# Antibody Fv variants against AcmA

The target was aklanonic acid methyl ester cyclase AcmA, from Streptomyces galilaeus.

Target sequence: MSEQIAAVRRMVEAYNTGKTDDVADYIHPEYMNPGTLEFTSLRGPELFAINVAWVKKTFSEEARLEEVGIEERADWVRARLVLYGRHVGEMVGMAPTGRLFSGEQIHLLHFVDGKIHHHRDWPDYQGTYRQLGEPWPETEHRRP

Starting Fv, numbered sequentially along each chain: VH: EVTLKESGPALVKPTQTLTLTCTFSGFSLDAFWILAGWIRQPPGKALEWLANIDTPVIKLYNPSLKNRLTISKDTSKNQVVLTMTNMDPVDTATYYCARIESKILDVWGQGTMVTVSS VL: DIQMTQSPSSLSASVGDRVTITCLASEDVDGWLAWYQQKPGKAPKLLIYAASSLESGVPSRFSGSGSGTDYTLTISSLQPEDFATYYCQQTQLEPWTFGGGTKVEIK

Here is the predicted structure of the unmutated complex.
């Protein structure tokens, strides 16, 4: 198993357990997730730990990511995951619904110096939105 | 050799729905690392990103157009389809599809000119 | 949204000149910036990705540099085939925005 794939699996484990005390072993000091730029200028292990805590706060302590597929190409890893959770915390524009959901996510991770440096993730917005009580109108072409 | 080709109407009336198809040759849309996207360019103006598709359910749209765009893919036909509703003369542009690998638009189609006339 | 400000909007140059085009992002794009060349009636062609990496088959007279919010495309010795419009694009965060373009014309 490659060290890069092992690092991504440690990342998934951190999300599943909520434990982030050793994440500097695989999270680069300049780690960033562009999805958080609107909310913070933080970087590195501190940013990663905040994101883990947010998932647990928003989707419950039982929230988990299941690996569906993972592949490495040079200094990149791409993972297809499924997030299982209960919507128990405030999301942007949506009060907690209490509903269980599952949603596919794509994670693309770039490595620098053997550590996760750039992390972009894309959820199934339409499927998740529908499960949480925002029905997907058949005649509408978009919703995040 | 990898090629992309756009197809669809050259002329659309205002309020109509535009449907464009991108056909991929020389590689499979099932490839784990490959996304597809659409970009447009009004005559004499800058490029504008419209949408990306990864899996059949993982899609991203330009927020300024999100209520008008739908992207889908048919891996059995090696095709990506863009639908844009409520066309207006300001939407007159050349529409390009592109292959995306690791956030890079590395292969572009030749483009198809769409005129929206009142 | 990350806004891309490209300058100049146009320039005139002679064969052999050194040409520099700049691109400013409204937010840090962390090197996730590409440069494209577009000739009239043609699709854009990728020149530079990841701010400074040269795409295969692109002449070495093209180079990219920069970090954070400030990026530059340089053509070290302009050739007749380089008269075109050039675009930067950030891919840090969706929507993936393009600069307004720089038209390079023969003097």
């Amino acid at each position: 198993m490659s060290e890069q794939i092992a690092a991504v699996r440690r990342m998934v484990e951190a999300y599943n357990t909520g434990k982030t005390d050793d994440v500097a072993d695989y999270i680069h000091p300049e780690y960033m997730n562009p999805g958080t730029l609107e909310f913070t200028s933080l970087r590195g292990p501190e940013l990663f730990a905040i994101n883990v805590a947010w998932v647990k706060k928003t989707f419950s302590e039982e929230a988990r990511l299941e690996e569906v597929g993972i592949e490495e190409r040079a200094d990149w890893v791409r993972a297809r995951l499924v997030l299982y959770g209960r919507h128990v915390g405030e999301m942007v524009g949506m009060a907690p619904t209490g509903r269980l959901f599952s949603g596919e996510q794509i994670h693309l991770l770039h490595f620098v110096d053997g550590k996760i440096h750039h992390h972009r993730d894309w959820p199934d917005y339409q499927g998740t939105y529908r499960q949480l009580g925002e029905p997907w109108p058949e005649t509408e072409h978009r919703r995040p | 050799e990898v090629t992309l080709k756009e197809s669809g109407p050259a002329l659309v009336k205002p309020t109509q729905t535009l449907t464009l198809t991108c056909t991929f040759s020389g590689f499979s849309l099932d490839a784990f690392w490959i996304l597809a996207g659409w970009i447009r360019q009004p005559p004499g103006k800058a490029l504008e990103w419209l949408a990306n598709i990864d899996t059949p359910v993982i899609k991203l749209y330009n927020p300024s157009l999100k209520n008008r765009l739908t992207i889908s893919k048919d891996t059995s036909k090696n095709q990506v389809v863009l639908t844009m509703t409520n066309m207006d003369p300001v939407d007159t542009a050349t529409y390009y599809c592109a292959r995306i690998e690791s956030k890079i638009l590395d292969v572009w189609g030749q483009g198809t000119m769409v005129t929206v006339s009142s | 949204d990350i806004q891309m400000t490209q300058s100049p909007s146009s320039l005139s140059a002679s064969v052999g000149d050194r040409v520099t085009i700049t691109c400013l992002a409204s937010e840090d794009v962390d090197g996730w910036l590409a440069w494209y060349q577009q000739k009239p009636g043609k699709a854009p062609k990728l020149l530079i990705y990841a701010a400074s990496s040269l795409e295969s088959g692109v002449p070495s007279r093209f180079s990219g540099s920069g970090s954070g919010t400030d990026y530059t495309l340089t053509i070290s010795s302009l050739q007749p085939e380089d008269f075109a419009t050039y675009y930067c694009q950030q891919t840090q965060l969706e929507p993936w925005t393009f600069g307004g373009g720089t038209k390079v014309e023969i003097k």

Every structure and binding outcome described here came from computation, and none from experiment.

## Mutant 1

Once VH tyrosine replaced tryptophan 33, isoleucine replaced VH leucine 60 and phenylalanine replaced VH serine 102, the Fv was predicted to grip more loosely than the starting design, which remained the incumbent. VH Trp33 had hydrogen-bonded to target Glu71 and covered the surrounding strands, while VH Leu60 and Ser102 had touched target Trp122 and Trp76, respectively. The mutant could not be placed reliably, leaving the cause unclear.

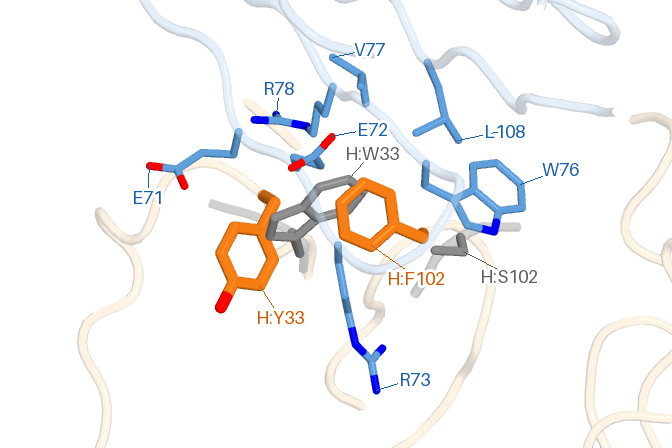
VH tryptophan 33 to tyrosine and serine 102 to phenylalanine, with old side chains gray, new ones orange, and target residues including Glu71 and Trp76 blue. The close-ups each come from a single predicted structure, whose polar contacts are dashed; the text counts only contacts that most of the models share.

## Mutant 2

As for VH threonine 55 to serine, VH lysine 103 to glutamate and VL glutamate 94 to tyrosine, predicted binding ended up worse, and the incumbent stayed. VH Thr55 and Lys103 had hydrogen-bonded to target Glu104 and His118, respectively, and VL Glu94 had formed a salt bridge with target Arg120. No dependable structure showed what replaced these contacts.

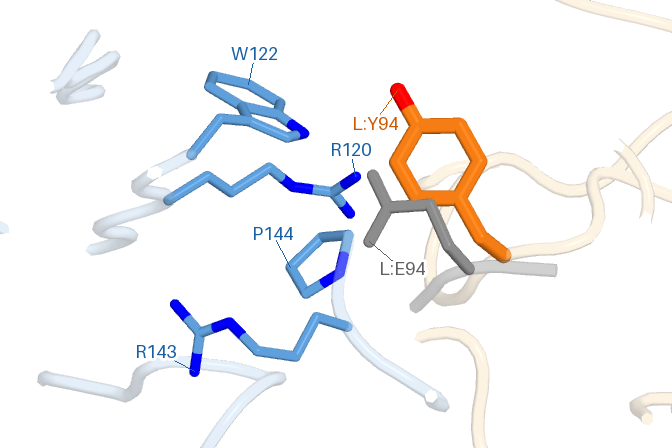
VL glutamate 94 to tyrosine, with target Arg120, Trp122, Arg143 and Pro144.

## Mutant 3

With VH serine 102 to isoleucine, VL threonine 91 to tyrosine and VL glutamine 92 to phenylalanine, modelled engagement intensified greatly, and this mutant became the incumbent. VH Ile102 kept the contact with target Trp76 and added Arg73. VL Phe92 extended its reach from target Met32 and Pro34 to Leu37 and His118, whereas VL Tyr91 made no stable contact. Larger nonpolar side chains probably buried more surface, although no single mutation could be credited.

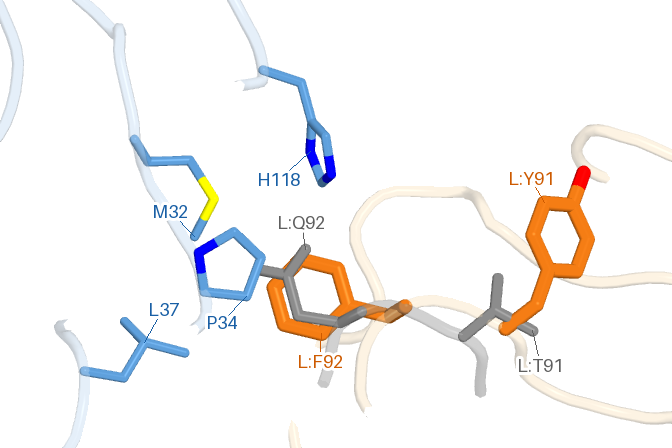
VL glutamine 92 to phenylalanine and threonine 91 to tyrosine, with target Met32, Pro34, Leu37 and His118.

## Mutant 4

Once VH leucine 35 to aspartate, VH aspartate 54 to leucine and VL glutamate 94 to lysine were introduced, the predicted grip was far looser, so the incumbent stood. VH Leu35 had only grazed target Arg78, but VH Asp54 and VL Glu94 had formed salt bridges with target Arg78 and Arg120, respectively. Disturbed charge pairing may have hurt, though the new arrangement was too uncertain to tell.

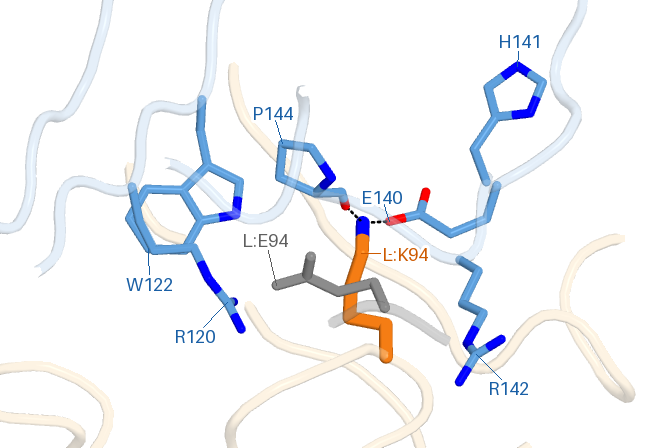
VL glutamate 94 to lysine, with target Arg120, Trp122, Arg142 and Pro144.

## Mutant 5

As for VH tryptophan 33 to tyrosine, VH glutamate 101 to tyrosine and VL glutamate 94 to aspartate, computed binding was far worse, and none was kept. The mutations shrank the ring at VH 33, removed the acid paired with target Arg73 and shortened the one paired with target Arg120. Without a trustworthy model, their effects remained unresolved.

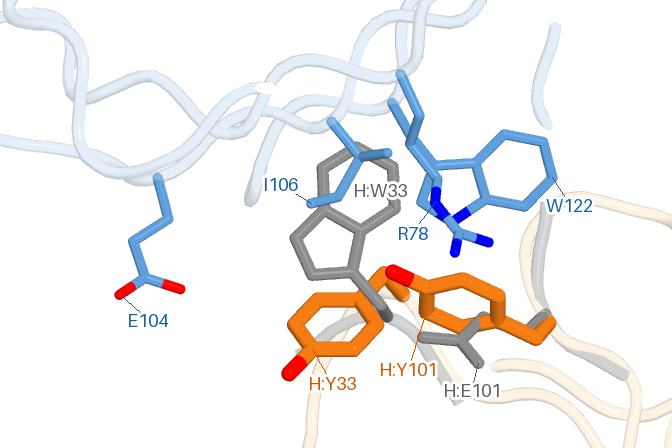
VH tryptophan 33 to tyrosine and glutamate 101 to tyrosine, with the old Fv laid onto the new pose beside target Arg78, Glu104, Ile106 and Trp122.

## Mutant 6

With VH tryptophan 33 to asparagine alone, predicted engagement faded sharply, and tryptophan stayed. Its indole had rested against target Glu71, Glu72, Arg73, Trp76, Val77 and Arg78. Asparagine touched only Glu71 and lost the hydrogen bond to it. A small polar side chain apparently could not cover this broad strand surface.

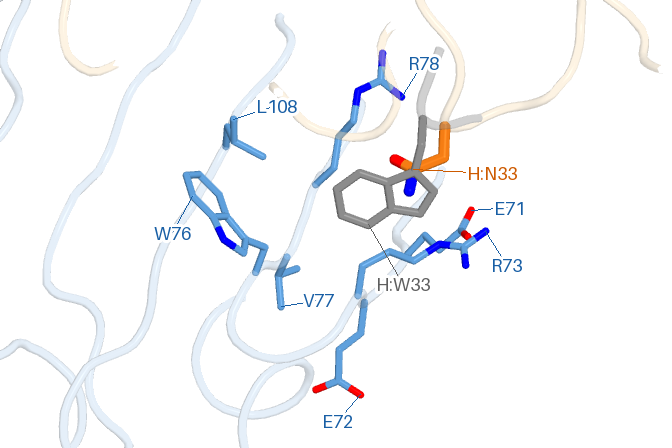
VH tryptophan 33 to asparagine, with target Glu71, Arg73, Trp76 and Arg78.

## Mutant 7

Once VH aspartate 54 to leucine, VH isoleucine 102 to leucine and VL glutamate 94 to lysine were made, the Fv was expected to hold far more loosely, and the incumbent remained. The Fv shifted, the salt bridges to target Arg78 and Arg120 disappeared, and VH Phe32 lost its backbone hydrogen bond to target Arg78. VL Lys94 bonded to the backbone of target Arg143 and Pro144, but sat near that arginine's positive charge. The leucines' new packing seemingly could not compensate.

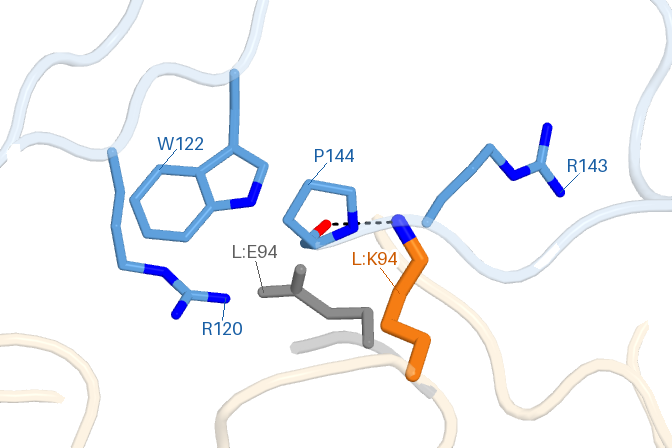
VL glutamate 94 to lysine, with target Arg120, Trp122, Arg143 and Pro144.

## Mutant 8

As for VH aspartate 54 to leucine, VH lysine 103 to glutamate and VL glutamate 94 to lysine, predicted binding ended up slightly better, making this the incumbent. VH Lys103 had sat near the like charge of target Arg120, whereas VH Glu103 formed a salt bridge with it, plausibly taking over from VL Glu94. VH Leu54 lay against the hydrophobic target residues Ile106 and Trp122. VL Lys94 bonded to the target's C-terminal backbone, and VL Glu27 paired with target Arg142.

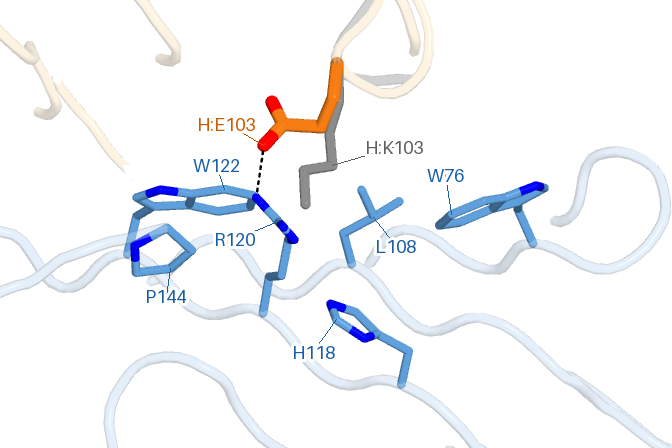
VH lysine 103 to glutamate, with target Leu108, His118, Arg120 and Trp122.

## Mutant 9

With VH valine 57 to threonine, modelled engagement remained steady, and valine stayed. A hydrogen bond to target Glu104 replaced packing against target Glu104 and Asp124, while VH Trp33 lost its bond to target Glu71. Gains and losses appeared to cancel.

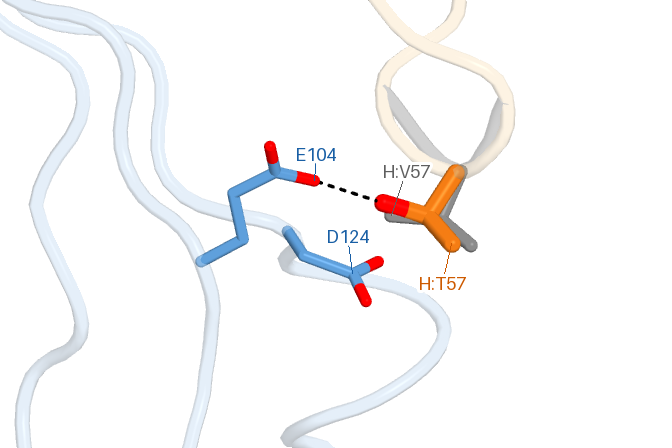
VH valine 57 to threonine, with target Glu104 and Asp124.

## Mutant 10

Once VH leucine 35 to aspartate was introduced, the predicted grip tightened slightly, giving a new incumbent. Simple packing against target Arg78 became a salt bridge, probably replacing the one surrendered at VH 54.

This design differed from mutant 4 only in having glutamate instead of lysine at VH 103, yet fared far better. That comparison isolated the glutamate's value in this background and suggested that target Arg120 needed an acidic partner.

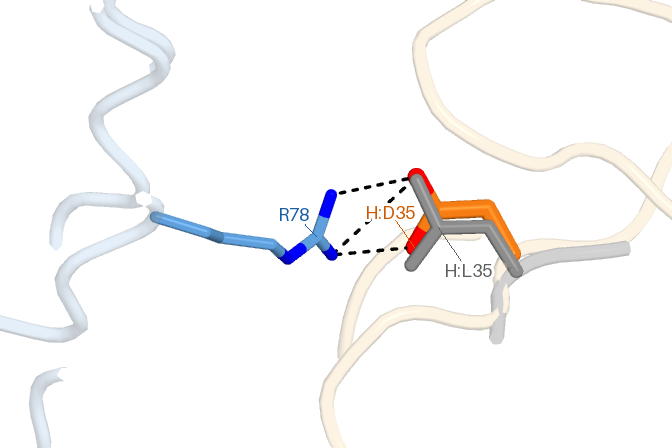
VH leucine 35 to aspartate, with target Arg78.

## Mutant 11

As for tryptophan 33 to phenylalanine, threonine 55 to serine and leucine 60 to valine, all in VH, computed binding was about as good as before, and the incumbent held. VH Phe33 preserved most of the strand packing, without target Trp76 or the hydrogen bond to target Glu71. VH Ser55 and Val60 only brushed the target. Aromatic coverage at VH 33 therefore seemed more important than its hydrogen bond.

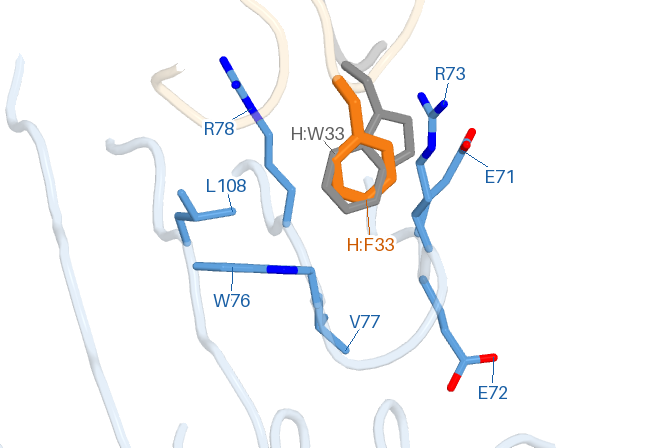
VH tryptophan 33 to phenylalanine, with target Glu71, Arg73, Trp76 and Arg78.

## Mutant 12

With VH leucine 54 to isoleucine, VH isoleucine 58 to methionine and VL lysine 94 to tyrosine, predicted engagement faded, and the mutant was dropped. VH Ile54 kept leucine's partners, but VH Met58 lost target Pro123 and Asp124, and VL Tyr94 lost the bonds to the target's C-terminal backbone. VH Thr55, Val57 and Leu60 also lost contacts, suggesting a poorer fit along their loop.

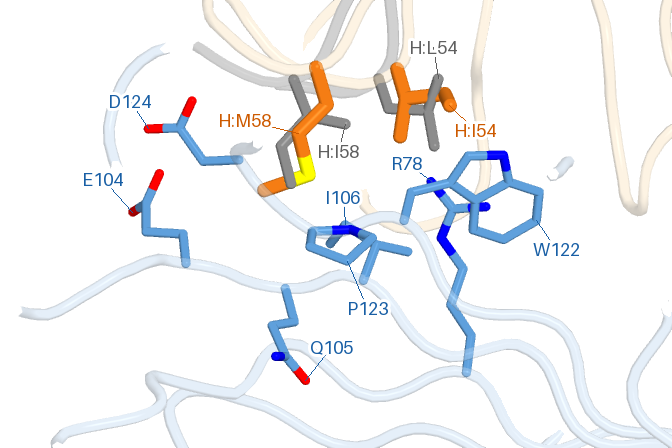
VH isoleucine 58 to methionine and leucine 54 to isoleucine, with target Glu104, Ile106, Trp122 and Asp124.

## Mutant 13

Once VL lysine 94 to tyrosine was made alone, the Fv was predicted to grip about as tightly as the incumbent, which stayed. Tyrosine still touched target Pro144. It gave up the backbone hydrogen bonds but also removed a positive charge near target Arg120, perhaps an even trade. The loss in mutant 12 thus probably involved one or both VH mutations.

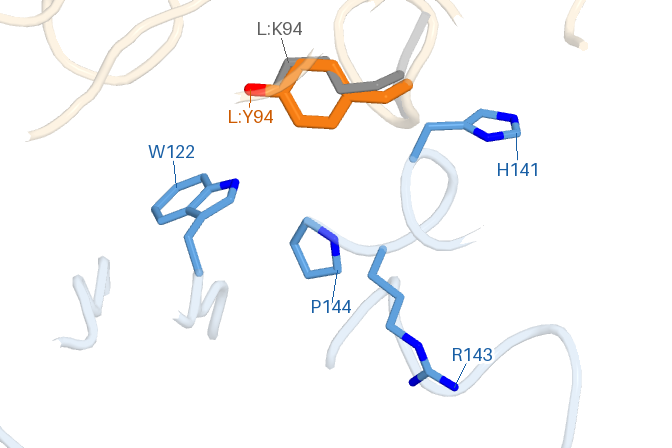
VL lysine 94 to tyrosine, with target Trp122, His141, Arg143 and Pro144.

## Mutant 14

As for VH isoleucine 58 to leucine, modelled binding ended up much the same, and isoleucine was retained. Leucine kept target Glu104, Gln105, Ile106 and Asp124 but lost Trp122 and Pro123. New contacts elsewhere, including VH Phe32 with target Arg80, may have made up the difference.

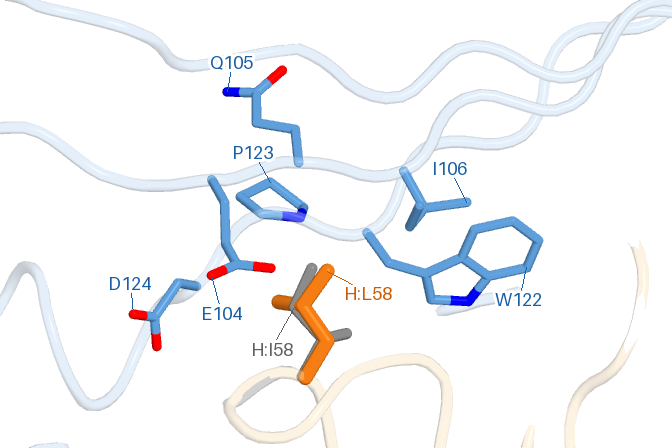
VH isoleucine 58 to leucine, with target Glu104, Ile106, Trp122 and Pro123.

## Mutant 15

With VH phenylalanine 32 to lysine, engagement was expected to hold steady, and the incumbent was unchanged. The ring had covered target Gly69, Ile70, Glu71 and Arg78. Lysine kept the backbone hydrogen bond to Arg78 and formed a salt bridge with Glu71, possibly offsetting its reduced packing and its proximity to the positive target Arg80.

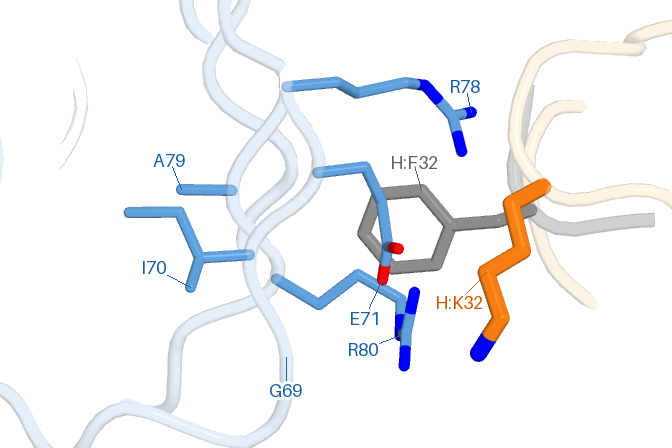
VH phenylalanine 32 to lysine, with target Gly69, Glu71, Arg78 and Arg80.

## Mutant 16

Once VL phenylalanine 92 to tyrosine was introduced, the predicted grip was about the same, so phenylalanine stayed. Both residues lay against target Met32, Pro34 and Leu37 and made a backbone hydrogen bond to target Arg120. The extra hydroxyl appeared to add little.

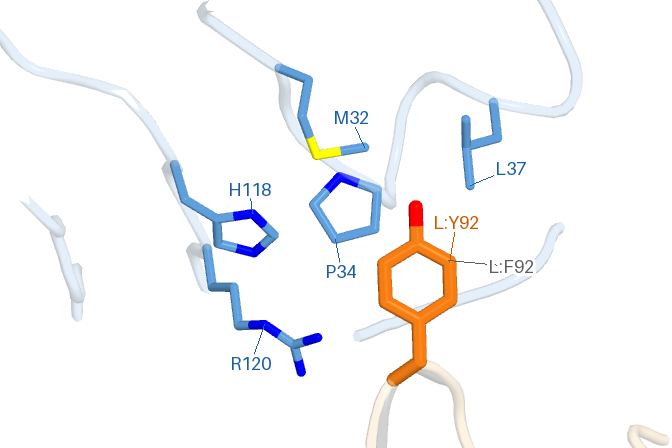
VL phenylalanine 92 to tyrosine, with target Met32, Pro34, Leu37 and Arg120.

## What the predictions favored

The best design overall was mutant 10, which carried forward the mutations of mutants 3 and 8 and was predicted to bind far better than the start.

Final Fv: VH: EVTLKESGPALVKPTQTLTLTCTFSGFSLDAFWIDAGWIRQPPGKALEWLANILTPVIKLYNPSLKNRLTISKDTSKNQVVLTMTNMDPVDTATYYCARIEIEILDVWGQGTMVTVSS VL: DIQMTQSPSSLSASVGDRVTITCLASEDVDGWLAWYQQKPGKAPKLLIYAASSLESGVPSRFSGSGSGTDYTLTISSLQPEDFATYYCQQYFLKPWTFGGGTKVEIK

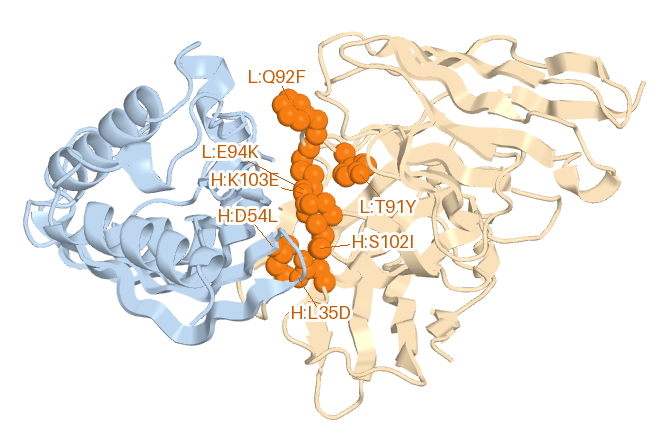
The whole final complex, with the target pale blue, the Fv pale orange and side chains that differ from the start as orange spheres.

The predictions favored a broad aromatic side chain, tryptophan or phenylalanine, at VH 33 over the target strands from Glu71 to Arg78. Phenylalanine or tyrosine suited VL 92, beside target Met32, Pro34 and Leu37. Aliphatic residues supplied further packing: VH Ile102 against target Trp76 and Leu108, and VH Leu54 with isoleucine or leucine at VH 58 around target Ile106.

The models also favored acids facing the target's arginines, with VH Asp35 at Arg78, VH Glu103 at Arg120 and, though never varied alone, VH Glu101 at Arg73. VH 32, VH 57 and VL 94 each tolerated a single substitution.

The predictions argued against a small polar residue at VH 33 and, less directly, against combining VH Ile54 with Met58. They strongly disfavored designs with lysine at both VH 103 and VL 94, which left neither position able to balance the charge of target Arg120.